Client: My target is a type II toxin-antitoxin system death-on-curing family toxin from a Candidatus Aenigmatarchaeota archaeon. The site spans helices and loops bearing both hydrophobic and charged side chains.

The target sequence is: MKIEYPSVDDIINANKKAVELLRATKAEKHEILAPKYKIEEIIEKAKGCEGSIKKKAAFLLVEINRKHLFASANKRTSFLVSADFLLANEGKIPLKRKEDVKFLIEIREGKRDLEEVIRWLDG

The starting nanobody is: QVQLQESGGGLVQSGGSLRLSCAASRNGYRLVYMGWYRQAPGNQRELVASIFFNGETAYVDSVKGRFTISRDIAENTVYLQMNSLNPEDTAVYYCKGVEMRFGDTKEYWGKGTQVTVSS

Here is the predicted structure of the unmutated complex.
């Protein structure tokens, strides 16, 4: 089974959509801060990462958020890319309950480590 | 394709409350974003509140503290609880859903539900 990965342009477009369609504030702007090869490195590391589709999705989520690739909406971009990855490769997003909303907020606030994110996505 | 169906609109007195619902059809689990927009006569459609699949929410400043967006994932339904309504909230309220694939989007809109706030 061949795994479908995002392209550099997919990640850039995810940030554009996060800012333009899903914005949290009017002050947010779509601006790329990192050179494109940094985005490409994240994709190549996800390809080289051994493990489940969910482990790869968690890797993309954490790396895009951590690398500060964009001026705004890095968290939303990381979630969009990971969501698209899960939908493309597993056909669904495991969104279940209101309690999951609290967990997602805690990921944003830095209260959850990568292993917790992987287990949560594994579901 | 996803269909969105709004309900819960109507006439209410100033200071009152309404709860809007937006039910997504069978493929609604593919939506990464759902939001409420409103349009008063002569104005542009504006974002009111939105909820992302990870639970993150956003609100326009004029409704913060008065409106609450929430989601029932099992029923593919999003709600907008509107409290402390005033006549400026009068508008047709539309539900929006966004399905996103790498670098591409599909947007879905409901037909709208009228909210009228009398003084």

Consultant: Both the structures and the outcomes here are computed predictions, not measurements. Numbering is sequential along each chain and follows no antibody scheme.

Client: What does Met34Val in CDR1 do?

Consultant: It outperforms the start in silico and becomes the baseline. The starting nanobody cannot be placed reliably on the target, whereas this variant can. Val34 makes no consistent target contact, so the smaller side chain may help indirectly, perhaps by changing how the loop sits.

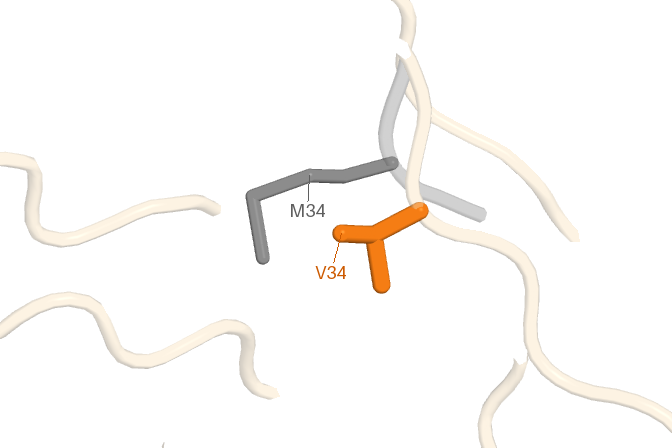
Met34Val, with the old side chain gray and the new orange; target residues, blue in close-ups, are too distant to appear. Only one of the repeated predictions is pictured each time, with dashes for its possible hydrogen bonds; only those that persist from model to model count as bonds in the text.

Client: And Arg30Met, in the same loop?

Consultant: The prediction is about level, so Arg30 stays. Arginine grazes the target's Leu87 and Ile93, while methionine rests against Ile93. Elsewhere, binder Tyr33 and Asn54 gain packing, but Phe52 loses the target's Leu21, and these shifts may cancel.

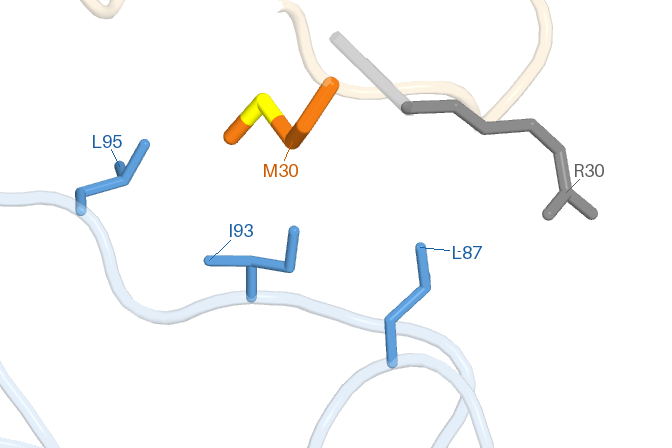
Arg30Met beside target Leu87, Ile93 and Leu95.

Client: How about Gly103Ser in CDR3?

Consultant: The modelled interaction is essentially unchanged, and glycine remains. Serine turns a glancing contact with the target's Asp10 into a hydrogen bond. However, the binder's neighboring Phe102 loses target Phe85, among other packing shifts, which may offset that bond.

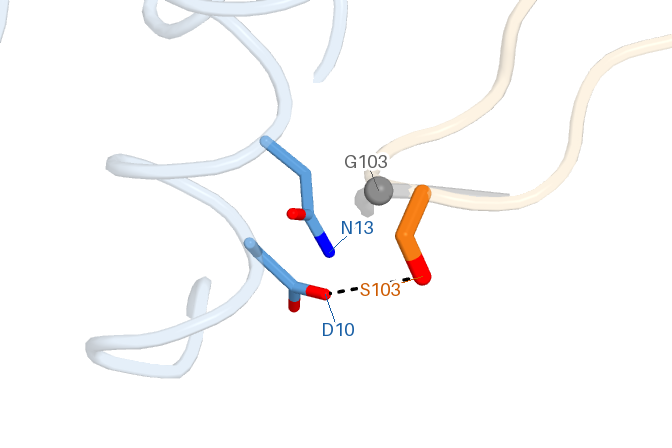
Gly103Ser with target Asp10 and Asn13.

Client: What comes of Thr105Ser, further along CDR3?

Consultant: It roughly ties with the baseline in silico and is not adopted. Threonine lies against the target's Lys17, whereas serine, a methyl group smaller, hydrogen-bonds to it. Binder Arg101 gains target Leu87 and binder Phe52 loses target Leu22, with no evident net benefit.

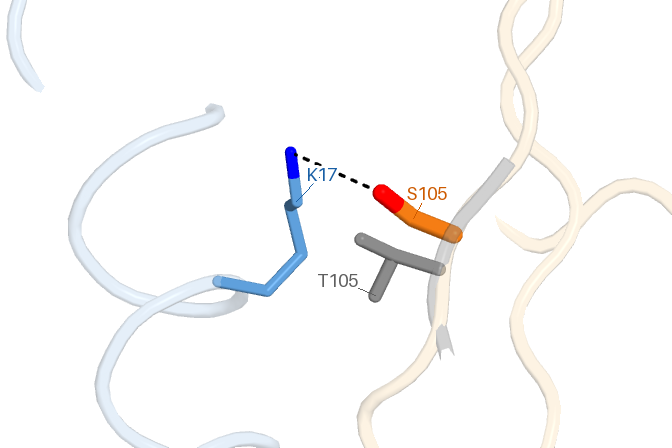
Thr105Ser next to target Lys17.

Client: The next step combines Val32Asp + Ser50Asp + Tyr59His.

Consultant: That is a poorer predicted binder, so it is dropped. In the baseline, CDR1's Val32 leans on the target's Leu80, while CDR2's Ser50 and Tyr59 skim target Leu22 and Thr25. The variant has no dependable placement. Carboxylates beside leucines plausibly lose water without gaining a partner, though no single substitution can be blamed.

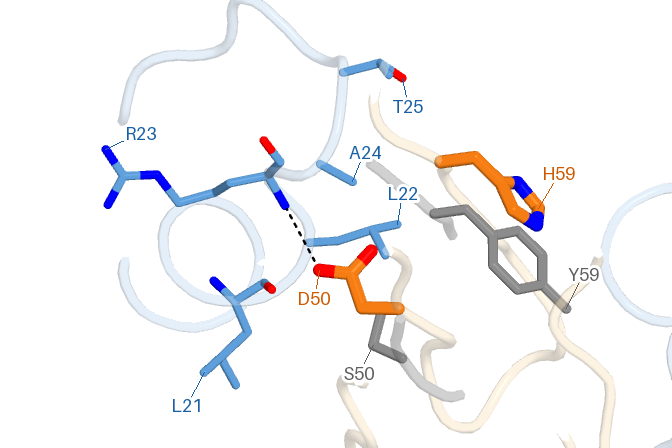
Ser50Asp + Tyr59His along the target stretch from Leu21 to Thr25.

Client: What about Phe53Pro + Ala58Asp + Arg101Gly?

Consultant: This comes out far ahead in the prediction, and all three join the baseline. In CDR2, Phe53 contacts the target's Phe79, Leu80, Ala83 and Ile93. Proline keeps only Leu80 of these, but adds a backbone-to-backbone hydrogen bond with target Lys96.

Where Ala58 hardly reaches the target, Asp58 forms a salt bridge with its Arg23 and hydrogen-bonds to the backbone of its Ala24 and Thr25. In CDR3, Arg101 only brushes target Asp84, whereas the Gly101 backbone bonds to both Asp84 and Lys17. Shedding bulk may let the backbones approach, but the credit cannot be divided among the substitutions.

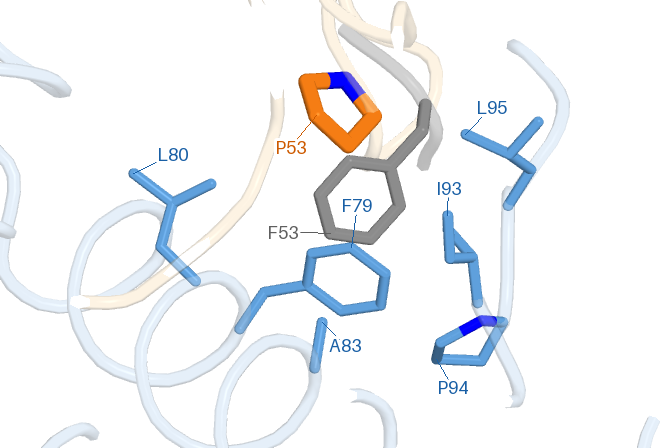
Phe53Pro among target residues including Phe79, Leu80, Ala83 and Ile93.

Client: How does Asn54Asp in CDR2 fare?

Consultant: It underperforms in silico, and Asn54 stays. Either side chain lies against the target's Phe79 and Leu104, a nonpolar setting that probably suits a neutral amide better than a charge. Binder Glu56 gains a salt bridge to target Lys75, but the binder's Val32, Tyr33 and Leu47 lose contacts with target leucines.

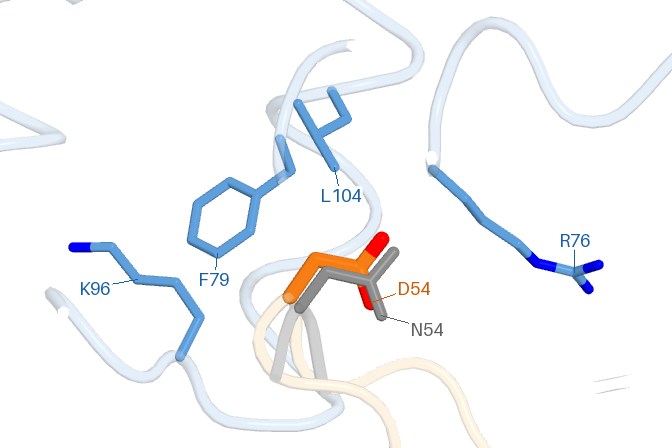
Asn54Asp with target Arg76, Phe79, Lys96 and Leu104.

Client: And Arg30Glu + Phe52Tyr + Val98Leu, across the three loops?

Consultant: The modelled interaction gets much weaker, so the baseline holds. The original residues all supply packing: Arg30 against target Ile93, Phe52 against target Leu22 and Arg23, and Val98 against target Leu21. No reliable complex emerges for the variant, so the reversed charge, added hydroxyl and extra bulk all remain suspects.

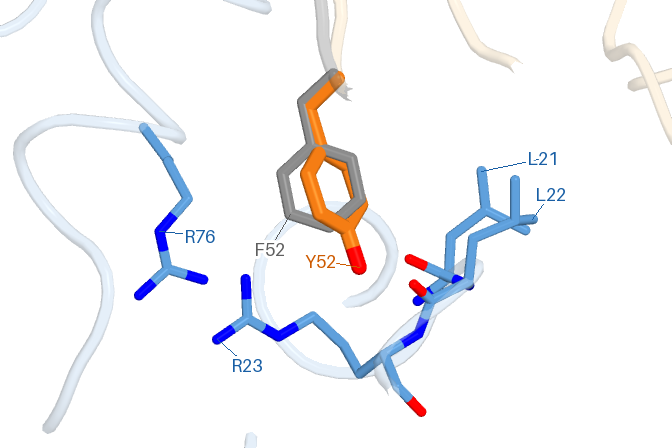
Phe52Tyr overlaid on the baseline pose, near target Leu21, Leu22, Arg23 and Arg76.

Client: What happens with Gly35Asp, at the end of CDR1?

Consultant: It falls far behind in the prediction and is discarded. Glycine sits just within reach of the target's Leu22, while aspartate grazes Leu21 and finds no charged partner there. Binder Leu47 loses its packing with Leu22, and binder Ser50 its hydrogen bond to that residue's backbone. The added side chain seems to disturb the fit around this leucine.

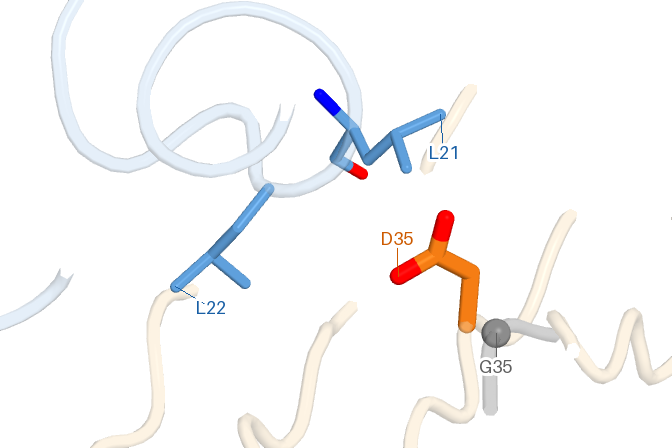
Gly35Asp beside target Leu21 and Leu22.

Client: Next is Phe52Leu + Tyr59Trp + Lys96Gly.

Consultant: It is a much poorer predicted binder, and none is kept. Position 52 shifts from the target's Leu22 and Arg23 to its Leu21 and Arg76. Trp59 loses tyrosine's light contact with target Ala24 and Thr25. Replacing the binder's own Lys96, in CDR3, removes more packing against Leu22. Uncovering that leucine may be the shared cost.

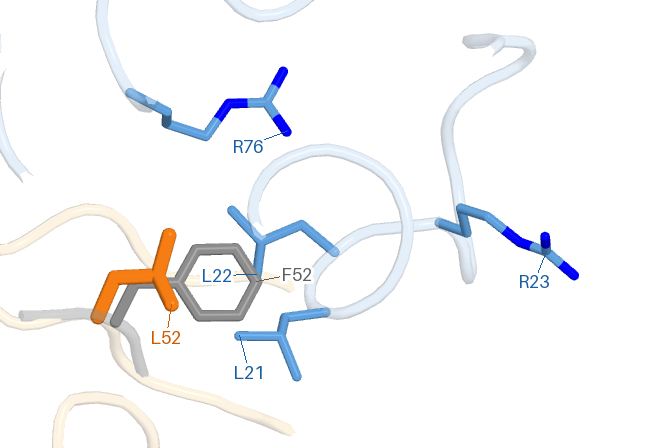
Phe52Leu with target Leu21, Leu22, Arg23 and Arg76.

Client: What does Val32Glu do alone?

Consultant: It underperforms by a wide margin in silico, so valine stays. Val32 now nestles against the target's Ile93 and Leu95, and with glutamate no convincing bound arrangement appears. A longer, charged side chain probably suits that hydrophobic patch poorly.

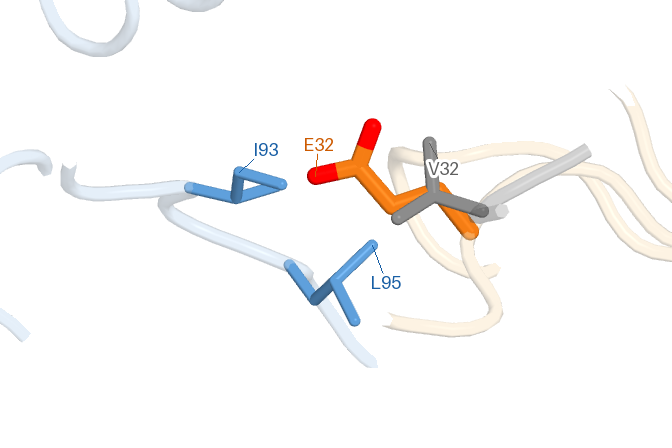
Val32Glu superimposed on the baseline pose, by target Ile93 and Leu95.

Client: And Gly101Asp?

Consultant: The modelled interaction weakens sharply, and glycine is retained. Its backbone bonds to the target's Lys17 and Asp84 vanish, and aspartate makes no lasting contact. Neighboring binder Met100 also loses target Leu87. Repulsion from Asp84 is plausible, but arginine lacks those bonds too, suggesting that glycine's small size or flexibility matters.

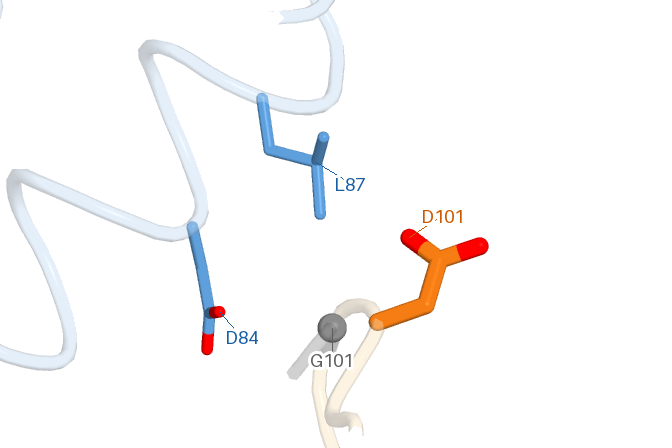
Gly101Asp near target Asp84 and Leu87.

Client: How does Tyr33Met + Phe52Arg + Pro53Tyr compare?

Consultant: It comes out far behind in the prediction and is set aside. The baseline's Tyr33 spans target Leu21 and Leu80, Phe52 meets target Leu22 and Arg23, and Pro53 touches Leu80 while bonding to the target backbone. The variant has no trustworthy placement. Arginine near target arginines, or bulk restored at position 53, could contribute, but neither is isolated.

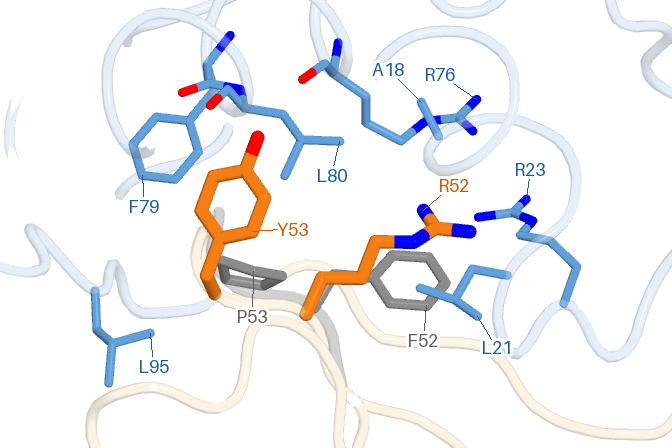
Phe52Arg + Pro53Tyr laid onto the baseline pose, with target residues including Arg23, Arg76, Phe79 and Leu80.

Client: What does Thr105Ser do on the present baseline?

Consultant: Here it is a better predicted binder and is carried forward. As before, packing against the target's Lys17 gives way to a hydrogen bond. This time no contacts are lost elsewhere, and binder Gly101 already bonds to the same lysine, which might explain why the exchange now pays.

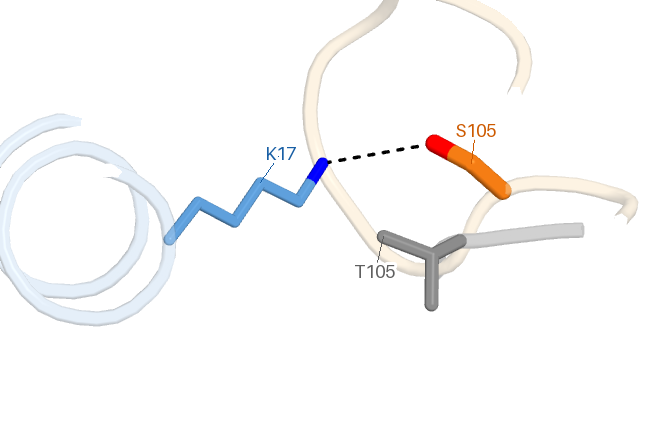
Thr105Ser and target Lys17.

Client: What about Tyr33Trp + Asn54Asp + Met100Ser?

Consultant: That step underperforms in silico, leaving the baseline intact. Trp33 keeps the target's Leu21 and Leu80 and adds Lys17, while Asp54 stays against target Phe79. Ser100 trades methionine's packing with target Ala83, Leu87 and Ile93 for a hydrogen bond to Asp84. Binder Asp58 also loses its salt bridge. Lost hydrophobic coverage or the new charge could be responsible.

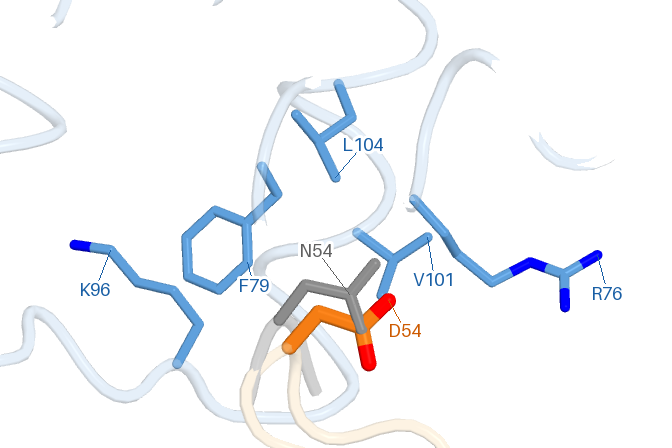
Asn54Asp amid target Arg76, Phe79, Lys96, Val101 and Leu104.

Client: And Leu31Asp + Val34Pro + Gly55Glu?

Consultant: The modelled interaction gets far weaker, so none is adopted. Positions 31 and 34 have little target contact before or after, though proline could distort CDR1. In CDR2, Gly55 makes a backbone-to-backbone hydrogen bond with target Lys96; glutamate loses it and lies against target Arg97 and Lys98 instead. Either disruption might matter.

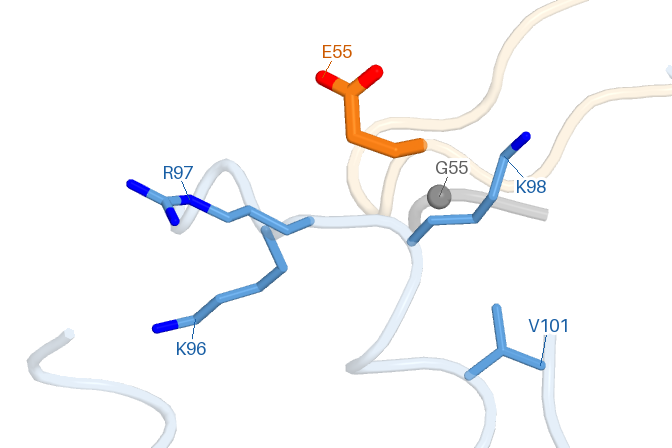
Gly55Glu with target Lys96, Arg97, Lys98 and Val101.

Client: How does Asn54Asp do by itself on this baseline?

Consultant: It is a far poorer predicted binder, and asparagine stays. Aspartate keeps the target's Phe79 and adds Leu104, but packing shifts elsewhere: binder Val32 moves from target Leu95 to Leu80, and binder Tyr33 and Tyr37 lose Leu80 and Leu22, respectively. Charge again seems unwelcome here. The contacts do not clearly explain why the penalty exceeds that of the triple substitution containing it.

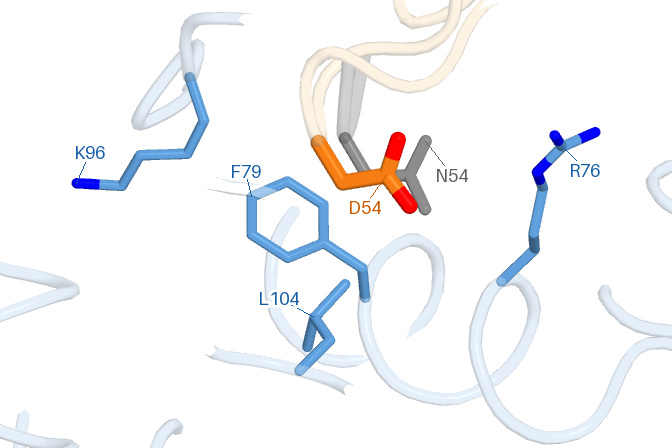
Asn54Asp alongside target Arg76, Phe79, Lys96 and Leu104.

Client: Which design is best overall?

Consultant: The one with Met34Val + Phe53Pro + Ala58Asp + Arg101Gly + Thr105Ser. It far outperforms the start in silico and has a confidently predicted interface.

Its sequence is: QVQLQESGGGLVQSGGSLRLSCAASRNGYRLVYVGWYRQAPGNQRELVASIFPNGETDYVDSVKGRFTISRDIAENTVYLQMNSLNPEDTAVYYCKGVEMGFGDSKEYWGKGTQVTVSS

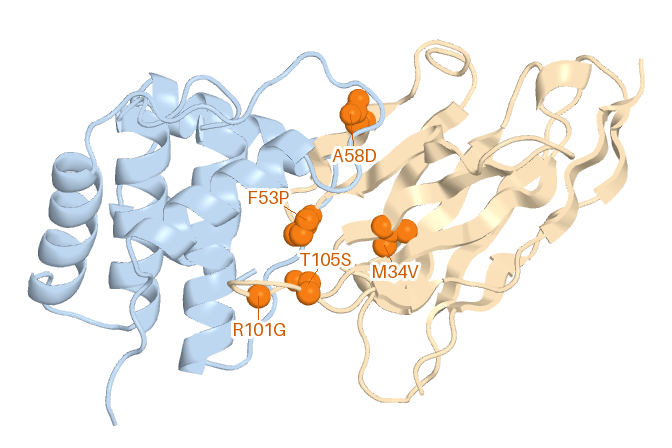
The final complex, with the target pale blue, the binder pale orange and side chains that differ from the start as orange spheres.

Client: So what does this target want from a binder?

Consultant: The predictions favor nonpolar side chains over its hydrophobic patches. Binder Val32 covers target Ile93 and Leu95, Tyr33 covers Leu21 and Leu80, and Met100 covers Ala83, Leu87 and Ile93. The binder's Tyr37, Leu47, Ser50 and Lys96 surround target Leu22, while its Phe52 and Phe102 add aromatic packing.

They also favor well-placed polar groups: binder Asp58 and Glu56 pair with target Arg23 and Arg76, respectively, and Ser105 bonds to target Lys17. Compact residues appear to suit the backbone hydrogen bonds, with binder Pro53 and Gly55 meeting target Lys96, and Gly101 meeting target Lys17 and Asp84. Valine is preferred to methionine at binder position 34, apparently indirectly.

They disfavor acidic side chains at binder positions 32, 35, 54 and 101. Every combination replacing Phe52 also falls far behind, so keeping it is prudent, although its own contribution is never isolated.